# Nanobody replacements against a bacterial thioredoxin-like fold domain-containing protein

Target sequence: MPLIMLMLLGAIAPAWGDELVMFGQQGCPYCAAWNREIGKIYDKTDEAKQVPLRRVDIHAERPADLRAVAGIHFTPTFVVMHCGREAARIVGYAGQELFWEQLDAALASIKKTTPAASPAPCSS

Starting nanobody (numbered sequentially along the chain): QVQLVESGGGLVQAEGSLRLSCLVSGDYSDDYILGWYRQAPGKQREFVARIFSSGGTNYADSVRGRFTISKDNSKKTLYLQMGSLQPEDTAVYYCRLISKKYYWGQGTQVTVSS

In silico complex, binder last:
């Protein structure tokens, strides 16, 4: 009997890693501003260690793991994904200071709902 | 190569003030983040404050309103003005640069006595 059942694609679960999803589009001036002011160095920040950046074009087919993320009406819109679910949303880009305050608040809120000290995997 | 040298630490009584300096030498890009972190004995290093190349600032909640970060581009120096110091602010304070690479200073001790 072939072991095709052991190759069930169900063993390829969606990543439970947290991420920052940037919904953007071509020709978006505020997306360009974010890319210039934040995007060049984002991957080196402590925030990016917790929520690596993922870029999604609002006009492309929505990735399967983001189907539940609805109501993206403006670009850029940033969605903090925690345990496969939207935990917070930042609509638009109004400059570095506000962006970091909003992102850090979102990450702090995740920390409060995830128990202590060790990097806890998503429960349930 | 970039180097960061902190100074200005010391012993201060509670409710007192200190100003930390971080001299930043070497070449780095125009897009950067400069910041201060601290580590108390037996604790993880934690974020204190940062200043962006645009001039905007961001503070940890525990220091907001008491500490002020600033930079002097002509002196290539980052500052942390610390006011209303409390014993829980006792730590080694580190300067950090995030640019194409990131760099840490060696730290300066701040001790706040009750």
């Amino acid at each position: 009997m072939p072991l095709i059942m052991l190759m069930l694609l169900g063993a390829i679960a969606p990543a439970w890693g947290d991420e920052l999803v940037m919904f953007g589009q071509q020709g978006c001036p505020y997306c360009a501003a974010w890319n210039r002011e934040i995007g060049k160095i984002y991957d080196k920040t402590d925030e990016a260690k917790q929520v690596p950046l993922r870029r999604v074009d609002i006009h492309a087919e929505r990735p399967a793991d983001l189907r539940a993320v609805a109501g993206i009406h403006f670009t850029p819109t940033f969605v903090v994904m925690h345990c496969g679910r939207e935990a917070a949303r930042i609509v638009g880009y109004a400059g570095q200071e506000l962006f970091w305050e909003q992102l850090d608040a979102a990450l702090a809120s995740i920390k409060k709902t995830t128990p202590a000290a060790s990097p806890a995997p998503c429960s349930s | 190569q970039v180097q960061l040298v902190e100074s200005g630490g010391g012993l201060v009584q509670a409710e007192g003030s200190l100003r930390l300096s971080c001299l930043v030498s070497g070449d780095y890009s125009d897009d950067y983040i400069l910041g201060w972190y601290r580590q108390a004995p037996g604790k993880q290093r934690e974020f204190v404050a940062r200043i962006f190349s645009s001039g905007g600032t961001n503070y940890a909640d525990s220091v907001r309103g008491r500490f002020t970060i600033s930079k002097d581009n002509s002196k290539k120096t980052l500052y942390l003005q610390m006011g209303s110091l409390q014993p829980e602010d006792t730590a080694v304070y580190y300067c950090r640069l995030i640019s194409k690479k990131y760099y840490w200073g060696q730290g300066t001790q701040v001790t706040v006595s009750s």

All structures and binding effects described here were predicted by computation, and none was measured.

## R50S, S54I, R96F and I98P

In the starting design, the first baseline, R50 formed salt bridges with target E47 and D104 and lay against W100. Binder R96 paired with target D46, close to the like-charged K49. Binder I98 rested on target T45, and S54 grazed Q96.

The predictions marked this candidate as probably a worse binder, and it was dropped. It had no reliable pose. Removing arginines that faced acidic residues may have hurt, although the replacements were not tested separately.

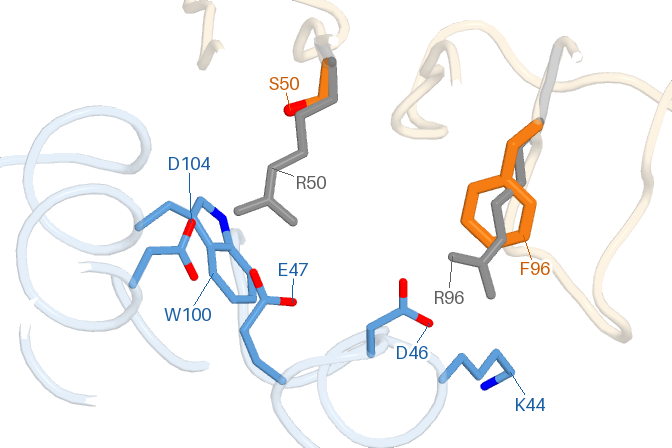
R50S and R96F laid onto the baseline pose near target D46, E47, W100 and D104, with old side chains gray, new ones orange and target residues blue. Each close-up shows one of several predicted models, with close polar atoms joined by dashes; the text follows the consensus of the predictions, so the two can differ.

## N58G and R96D

Binder N58 lightly touched target W100, E101 and D104, while R96 held its salt bridge to D46.

According to the model, the pair likely diminished binding, so the baseline stayed. No dependable pose emerged. An aspartate facing target D46 would turn attraction into repulsion, a plausible cause, though the glycine may also have contributed.

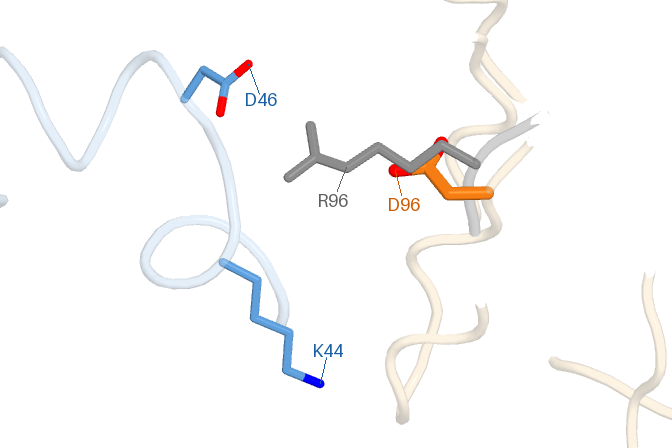
R96D beside target K44 and D46.

## D31S, G56N, I98V and S99Q

Binder D31 formed a salt bridge with target K40, and I98 sat against T45. Binder G56 only brushed target E97, as S99 did I41 and K44.

If tested, this candidate would be expected to trail the baseline, and it was set aside. The model could not place it with confidence. Valine may have offered too little surface at position 98, but its effect was not isolated.

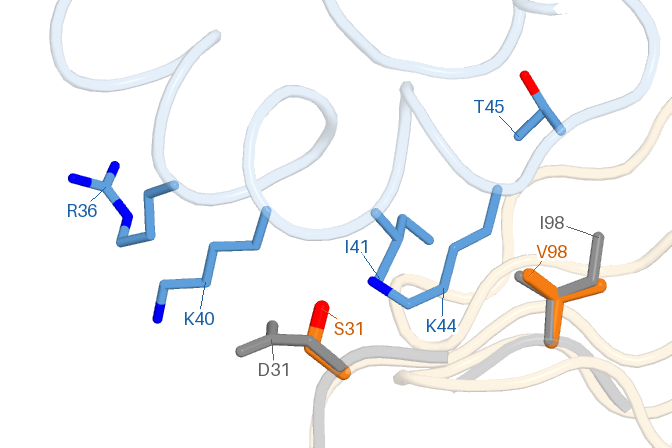
D31S and I98V laid onto the baseline pose near target K40, I41 and T45.

## D31G, Y32N, F52W and N58R

Binder D31 paired with target K40, and F52 packed against Q96 and W100. Binder Y32 had marginal contact with target I41, and N58 with W100, E101 and D104.

The computed verdict was a probably weaker binder, and nothing was kept. Its pose was uncertain, leaving no contacts to explain the result. Tryptophan may have been too bulky for the space at position 52.

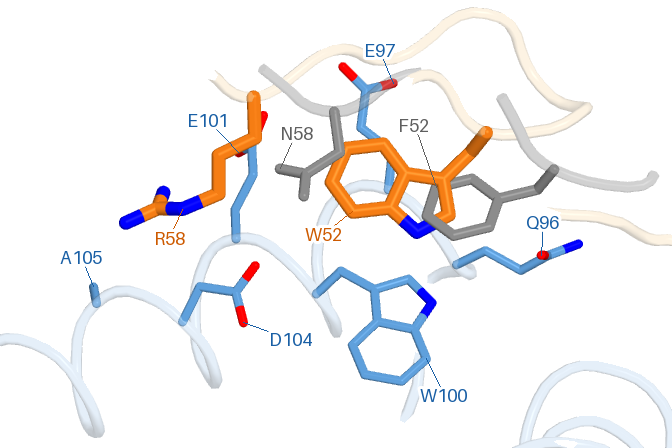
F52W and N58R near target Q96, W100, E101 and D104.

## Y32E, R50Y, G56R and T57S

Binder R50 bridged to target E47 and D104 and leaned on W100. The other positions were peripheral, with Y32 grazing target I41, and G56 and T57 grazing E97.

The model suggested that these replacements likely weakened binding, and the baseline stood. No trustworthy pose was found. Tyrosine could preserve packing but not salt bridges, which again hinted that the charge of R50 mattered.

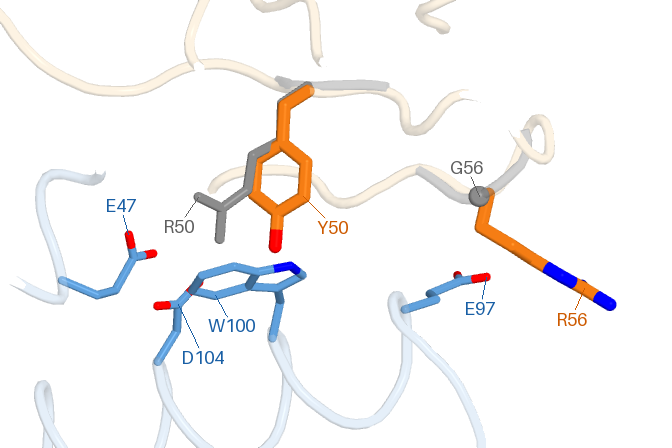
R50Y and G56R laid onto the baseline pose near target E47, E97, W100 and D104.

## S99L and K101R

Both binder positions lay in CDR3 at the edge of the interface. S99 skimmed target I41 and K44, and K101 skimmed K44.

In a test, the candidate would be expected to fall behind the baseline, so it went no further. It lacked a convincing pose, which the faint original contacts did not explain.

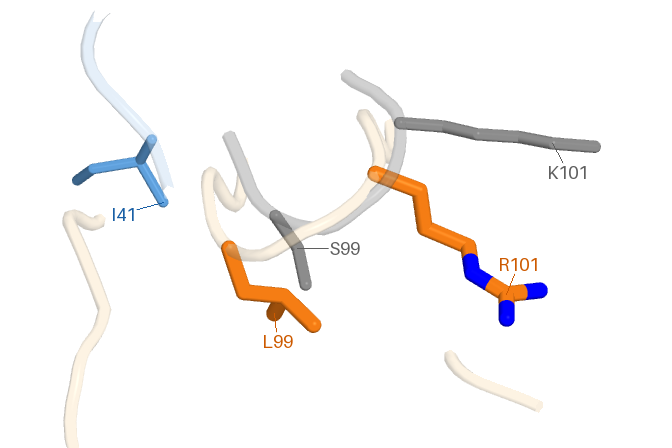
S99L and K101R with target I41.

## S54N and Y102N

Binder S54 just reached target Q96, and Y102 had no consistent contact with the target.

The predictions labelled this candidate as probably a far better binder, and it became the baseline. Binder N102 hydrogen-bonded to the backbone of target K44, D31 gained packing against K40, and N54 still only grazed Q96. A short amide suits an exposed backbone group, so the new bond may have helped, though neither replacement was tried alone.

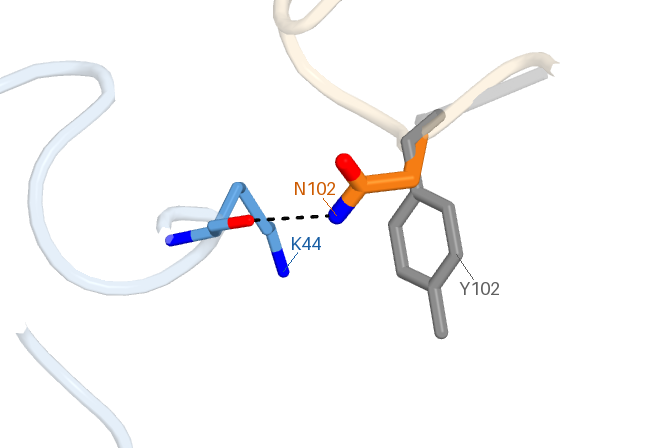
Y102N beside target K44.

## F52Y and I98P

In the new baseline, F52 lay against target Q96, E97 and W100, and I98 against K44 and T45.

By the model's account, the pair likely reduced binding sharply, and it was discarded. The pose could not be resolved. Proline removes a backbone NH and restricts the chain, so it may have distorted CDR3. The added hydroxyl at position 52 could also have fitted poorly.

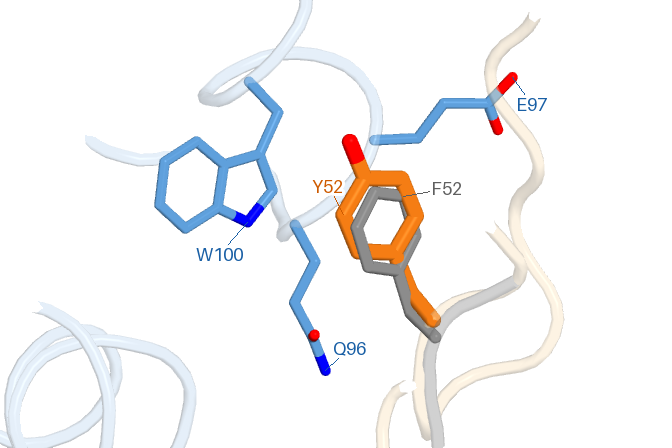
F52Y laid onto the baseline pose against target Q96, E97 and W100.

## D31T, T57K, K100D and N102D

Binder D31 packed on target K40 and formed a salt bridge with it, while N102 bonded to the K44 backbone. Binder T57 brushed target E97 and E101, and K100 brushed K44.

If tested, this candidate would be expected to beat the baseline, and it took over that role. Binder T31 hydrogen-bonded to the backbone of target R36 and packed against E37, K40 and I41. Binder S53 and the N54 backbone gained hydrogen bonds to target Q96, which N54 also packed against. Binder K57 only grazed target E97, as D100 and D102 did K44.

Threonine's hydroxyl and methyl groups seemed well suited to this helix surface, although the gain belonged to the whole set. Neither the K40 salt bridge nor the bond from position 102 appeared essential.

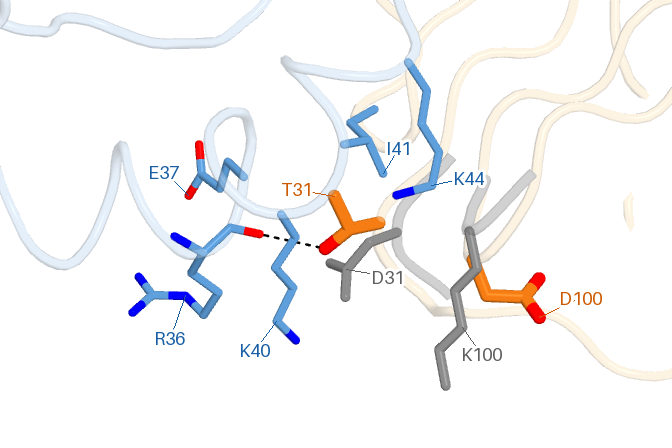
D31T and K100D near target R36, E37, K40, I41 and K44.

## T31L and N58Y

Binder T31 bonded to the target R36 backbone and nestled against E37, K40 and I41. Binder N58 skirted target W100, E101 and D104.

The computed assessment was a probably much poorer binder, and the baseline remained. Binder L31 kept the packing but could not make the hydrogen bond, and Y58 settled against target E101 and D104. Binder R50 lost its salt bridge to target D104, and S53 and N54 lost their bonds to Q96. The larger side chains may have shifted the loops at the expense of polar contacts.

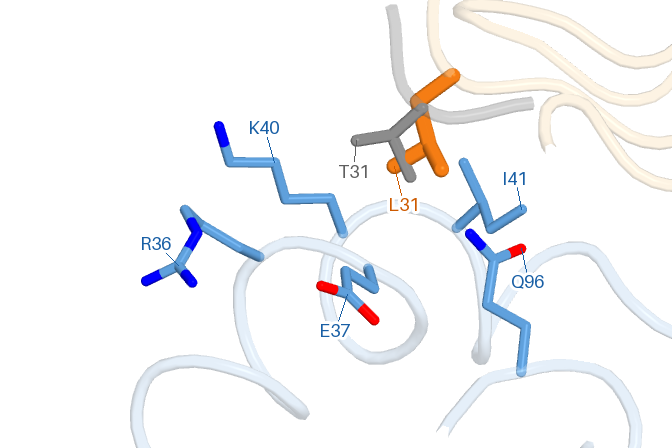
T31L near target R36, E37, K40 and I41.

## F52L, S53G, N58L and K101D

Binder F52 covered target Q96, E97 and W100, and S53 hydrogen-bonded to Q96. Binder N58 was barely in reach of target W100, E101 and D104, and K101 of K44.

The model indicated that the set likely had little effect on binding, so it was not adopted. Binder L52 retained the phenylalanine's partners, L58 packed on target W100 and E101, and D101 stayed marginal. The hydrogen bonds from position 53 and the N54 backbone to target Q96 disappeared. Gains and losses may have cancelled.

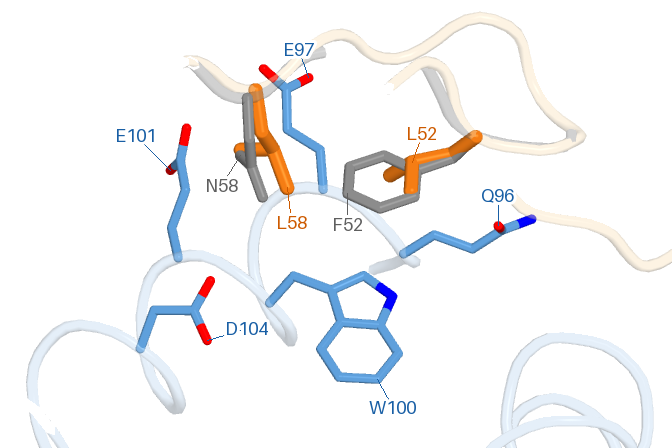
F52L and N58L near target Q96, E97, W100 and E101.

## S53T and K101Q

Binder S53 made a hydrogen bond to target Q96, while K101 only grazed K44.

In a test, this candidate would be expected to finish about level with the baseline, which was retained. Binder T53 merely brushed target Q96, N54 stopped packing there, and Q101 remained peripheral. The serine's hydrogen bond therefore seemed dispensable in this setting.

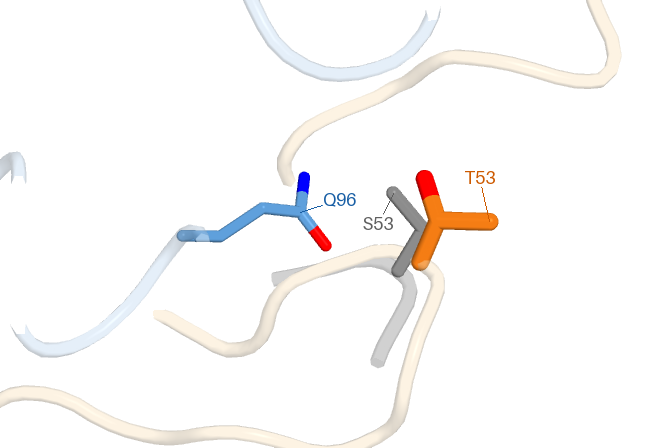
S53T beside target Q96.

## T31N and I98L

Binder T31 combined its bond to the target R36 backbone with packing on E37, K40 and I41. Binder I98 packed on target I41, K44 and T45.

The predictions flagged a probably far worse binder, and neither replacement was kept. Binder N31 preserved the hydrogen bond but lost the packing, while L98 held target K44 and T45 but lost I41. The bonds and packing of binder S53 and N54 with target Q96 also went. Branching close to the backbone, shared by threonine and isoleucine, may have helped the original pair cover target I41.

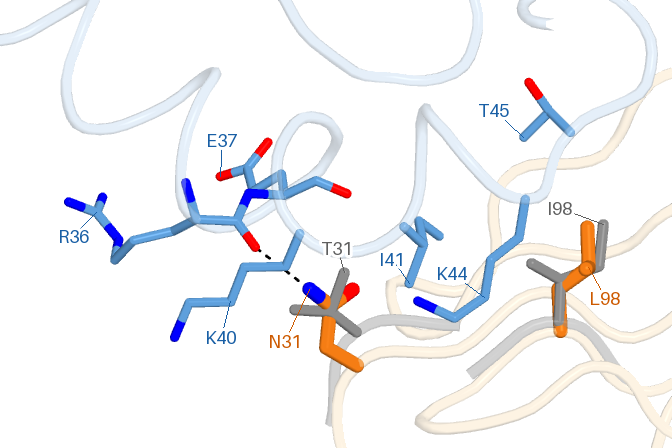
T31N and I98L near target R36, K40, I41, K44 and T45.

## S53L and N58G

Binder S53 was hydrogen-bonded to target Q96, and N58 lightly met W100, E101 and D104.

From the model's results, the pair likely diminished binding greatly, and it was rejected. Binder L53 only skimmed target Q96, G58 had no stable contact, and N54 lost both its bond and its packing with Q96. Since smaller residues at position 53 had appeared in neutral candidates, leucine's bulk or glycine's flexibility may have unsettled CDR2.

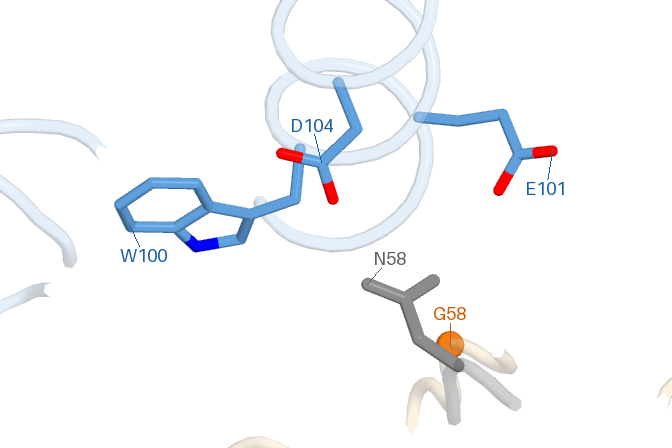
N58G near target W100, E101 and D104.

## T31K, Y32F, N54I and I98Y

Binder T31 bonded to target R36 and packed on E37, K40 and I41, while I98 lay against I41, K44 and T45. Binder N54 packed on target Q96 and bonded to it through the backbone, and Y32 grazed I41 and Q96.

If tested, this candidate would be expected to land far behind the baseline, so it was abandoned. It had no credible pose. Repulsion between binder K31 and target K40, or crowding by Y98, could have been responsible.

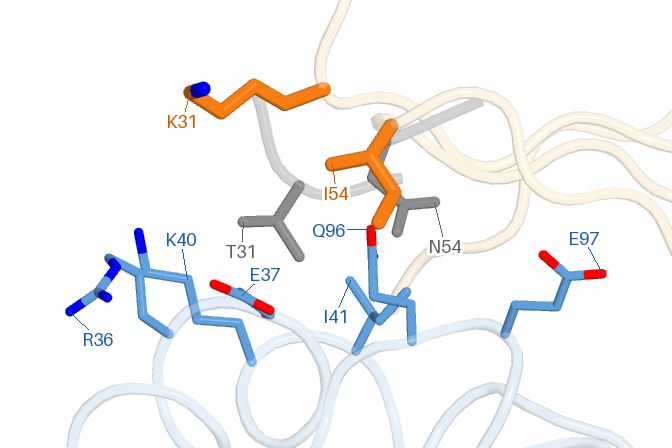
T31K and N54I laid onto the baseline pose near target R36, K40, I41 and Q96.

## N58K and I98P

Binder N58 sat at the fringe of target W100, E101 and D104, and I98 pressed against I41, K44 and T45.

The computed call was a probably much weaker binder, leaving the baseline unchanged. As with every candidate carrying P98, the pose was unreliable. That pattern suggested a disrupted CDR3, for which a lysine near acidic target residues did not compensate.

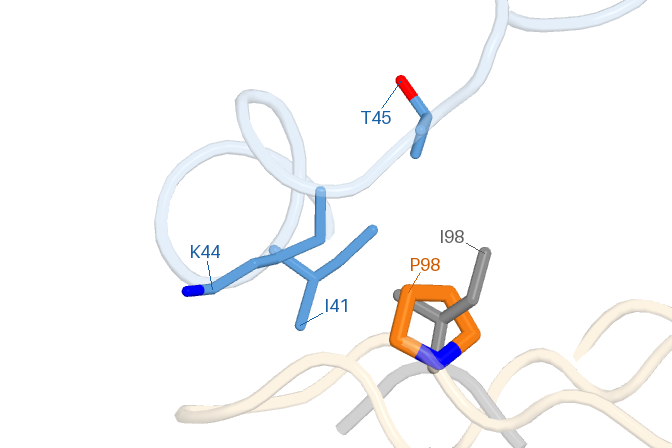
I98P near target I41, K44 and T45.

## F52M and G56N

Binder F52 spanned target Q96, E97 and W100, while G56 scarcely touched E97.

The model implied that the pair likely cut binding substantially, and it was not carried forward. Binder M52 packed only on target W100, and N56 packed on E97. Binder Y37 gained a hydrogen bond and packing with target D46, but I33 lost W100, and S53 and N54 lost their bonds to Q96. The nanobody may have shifted, perhaps because flexible methionine filled the site poorly or the loop needed glycine.

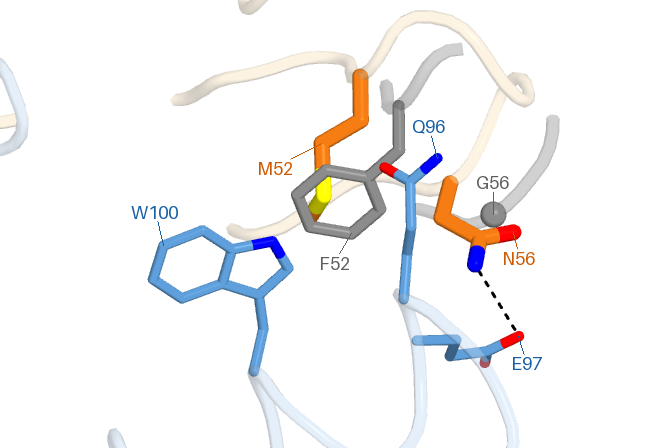
F52M and G56N near target Q96, E97 and W100.

## F52L and N58L

Binder F52 rested on target Q96, E97 and W100, and N58 made only glancing contact with W100, E101 and D104.

In a test, this candidate would be expected to come out ahead, and it became the baseline. Binder L52 kept the same partners and L58 packed on target W100 and E101, although the N54 backbone bond to Q96 was lost. Added nonpolar contact around the tryptophan probably helped. The same pair had been neutral alongside S53G and K101D, suggesting that one or both had offset its benefit.

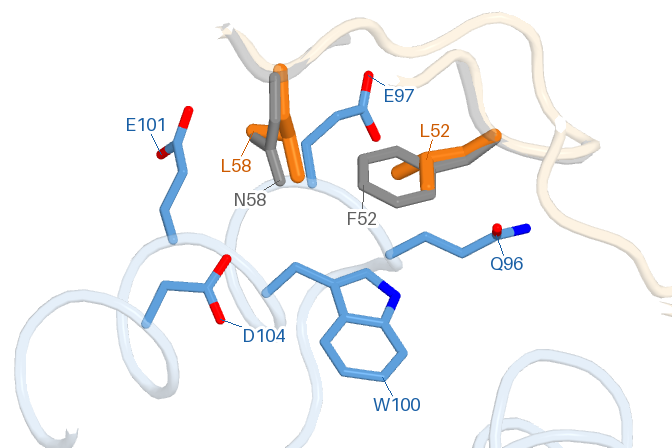
F52L and N58L against target Q96, E97, W100 and E101.

## The resulting design and the target's preferences

The best design carried D31T, F52L, S54N, T57K, N58L, K100D and Y102D. It had a confidently modelled interface and was predicted to bind far better than the start.

Final sequence: QVQLVESGGGLVQAEGSLRLSCLVSGDYSDTYILGWYRQAPGKQREFVARILSNGGKLYADSVRGRFTISKDNSKKTLYLQMGSLQPEDTAVYYCRLISDKDYWGQGTQVTVSS

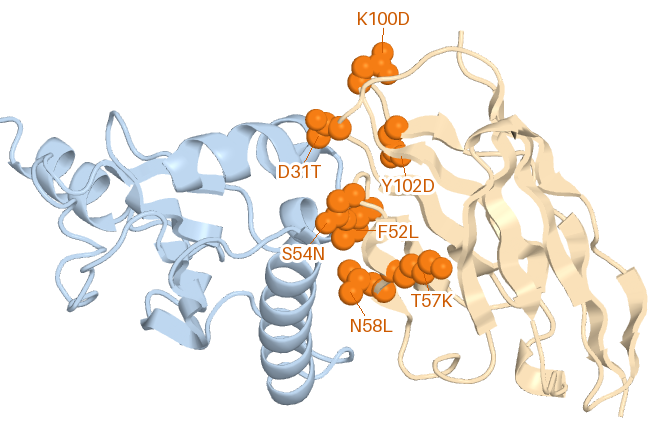
The final complex, with the target pale blue, the binder pale orange and side chains that differ from the start shown as orange spheres.

Along the target stretch from R36 to T45, the predictions favored compact, branched side chains. Binder T31 supplied both a hydrogen bond and packing, while I33 and I98 helped cover target I41. Around target W100 they favored nonpolar contact from binder I33, L52 and L58, with the small polar S53 and N54 beside target Q96.

They also favored keeping binder R50 opposite target E47, and R96 opposite D46, where it additionally bonded to the K44 backbone. Candidates that removed either arginine fared poorly. So did those with any replacement of I98, especially the repeatedly tried proline, a residue larger than threonine at 31, a larger aromatic or methionine at 52, or a replacement of G56. Because replacements always came in groups, these preferences remained inferences.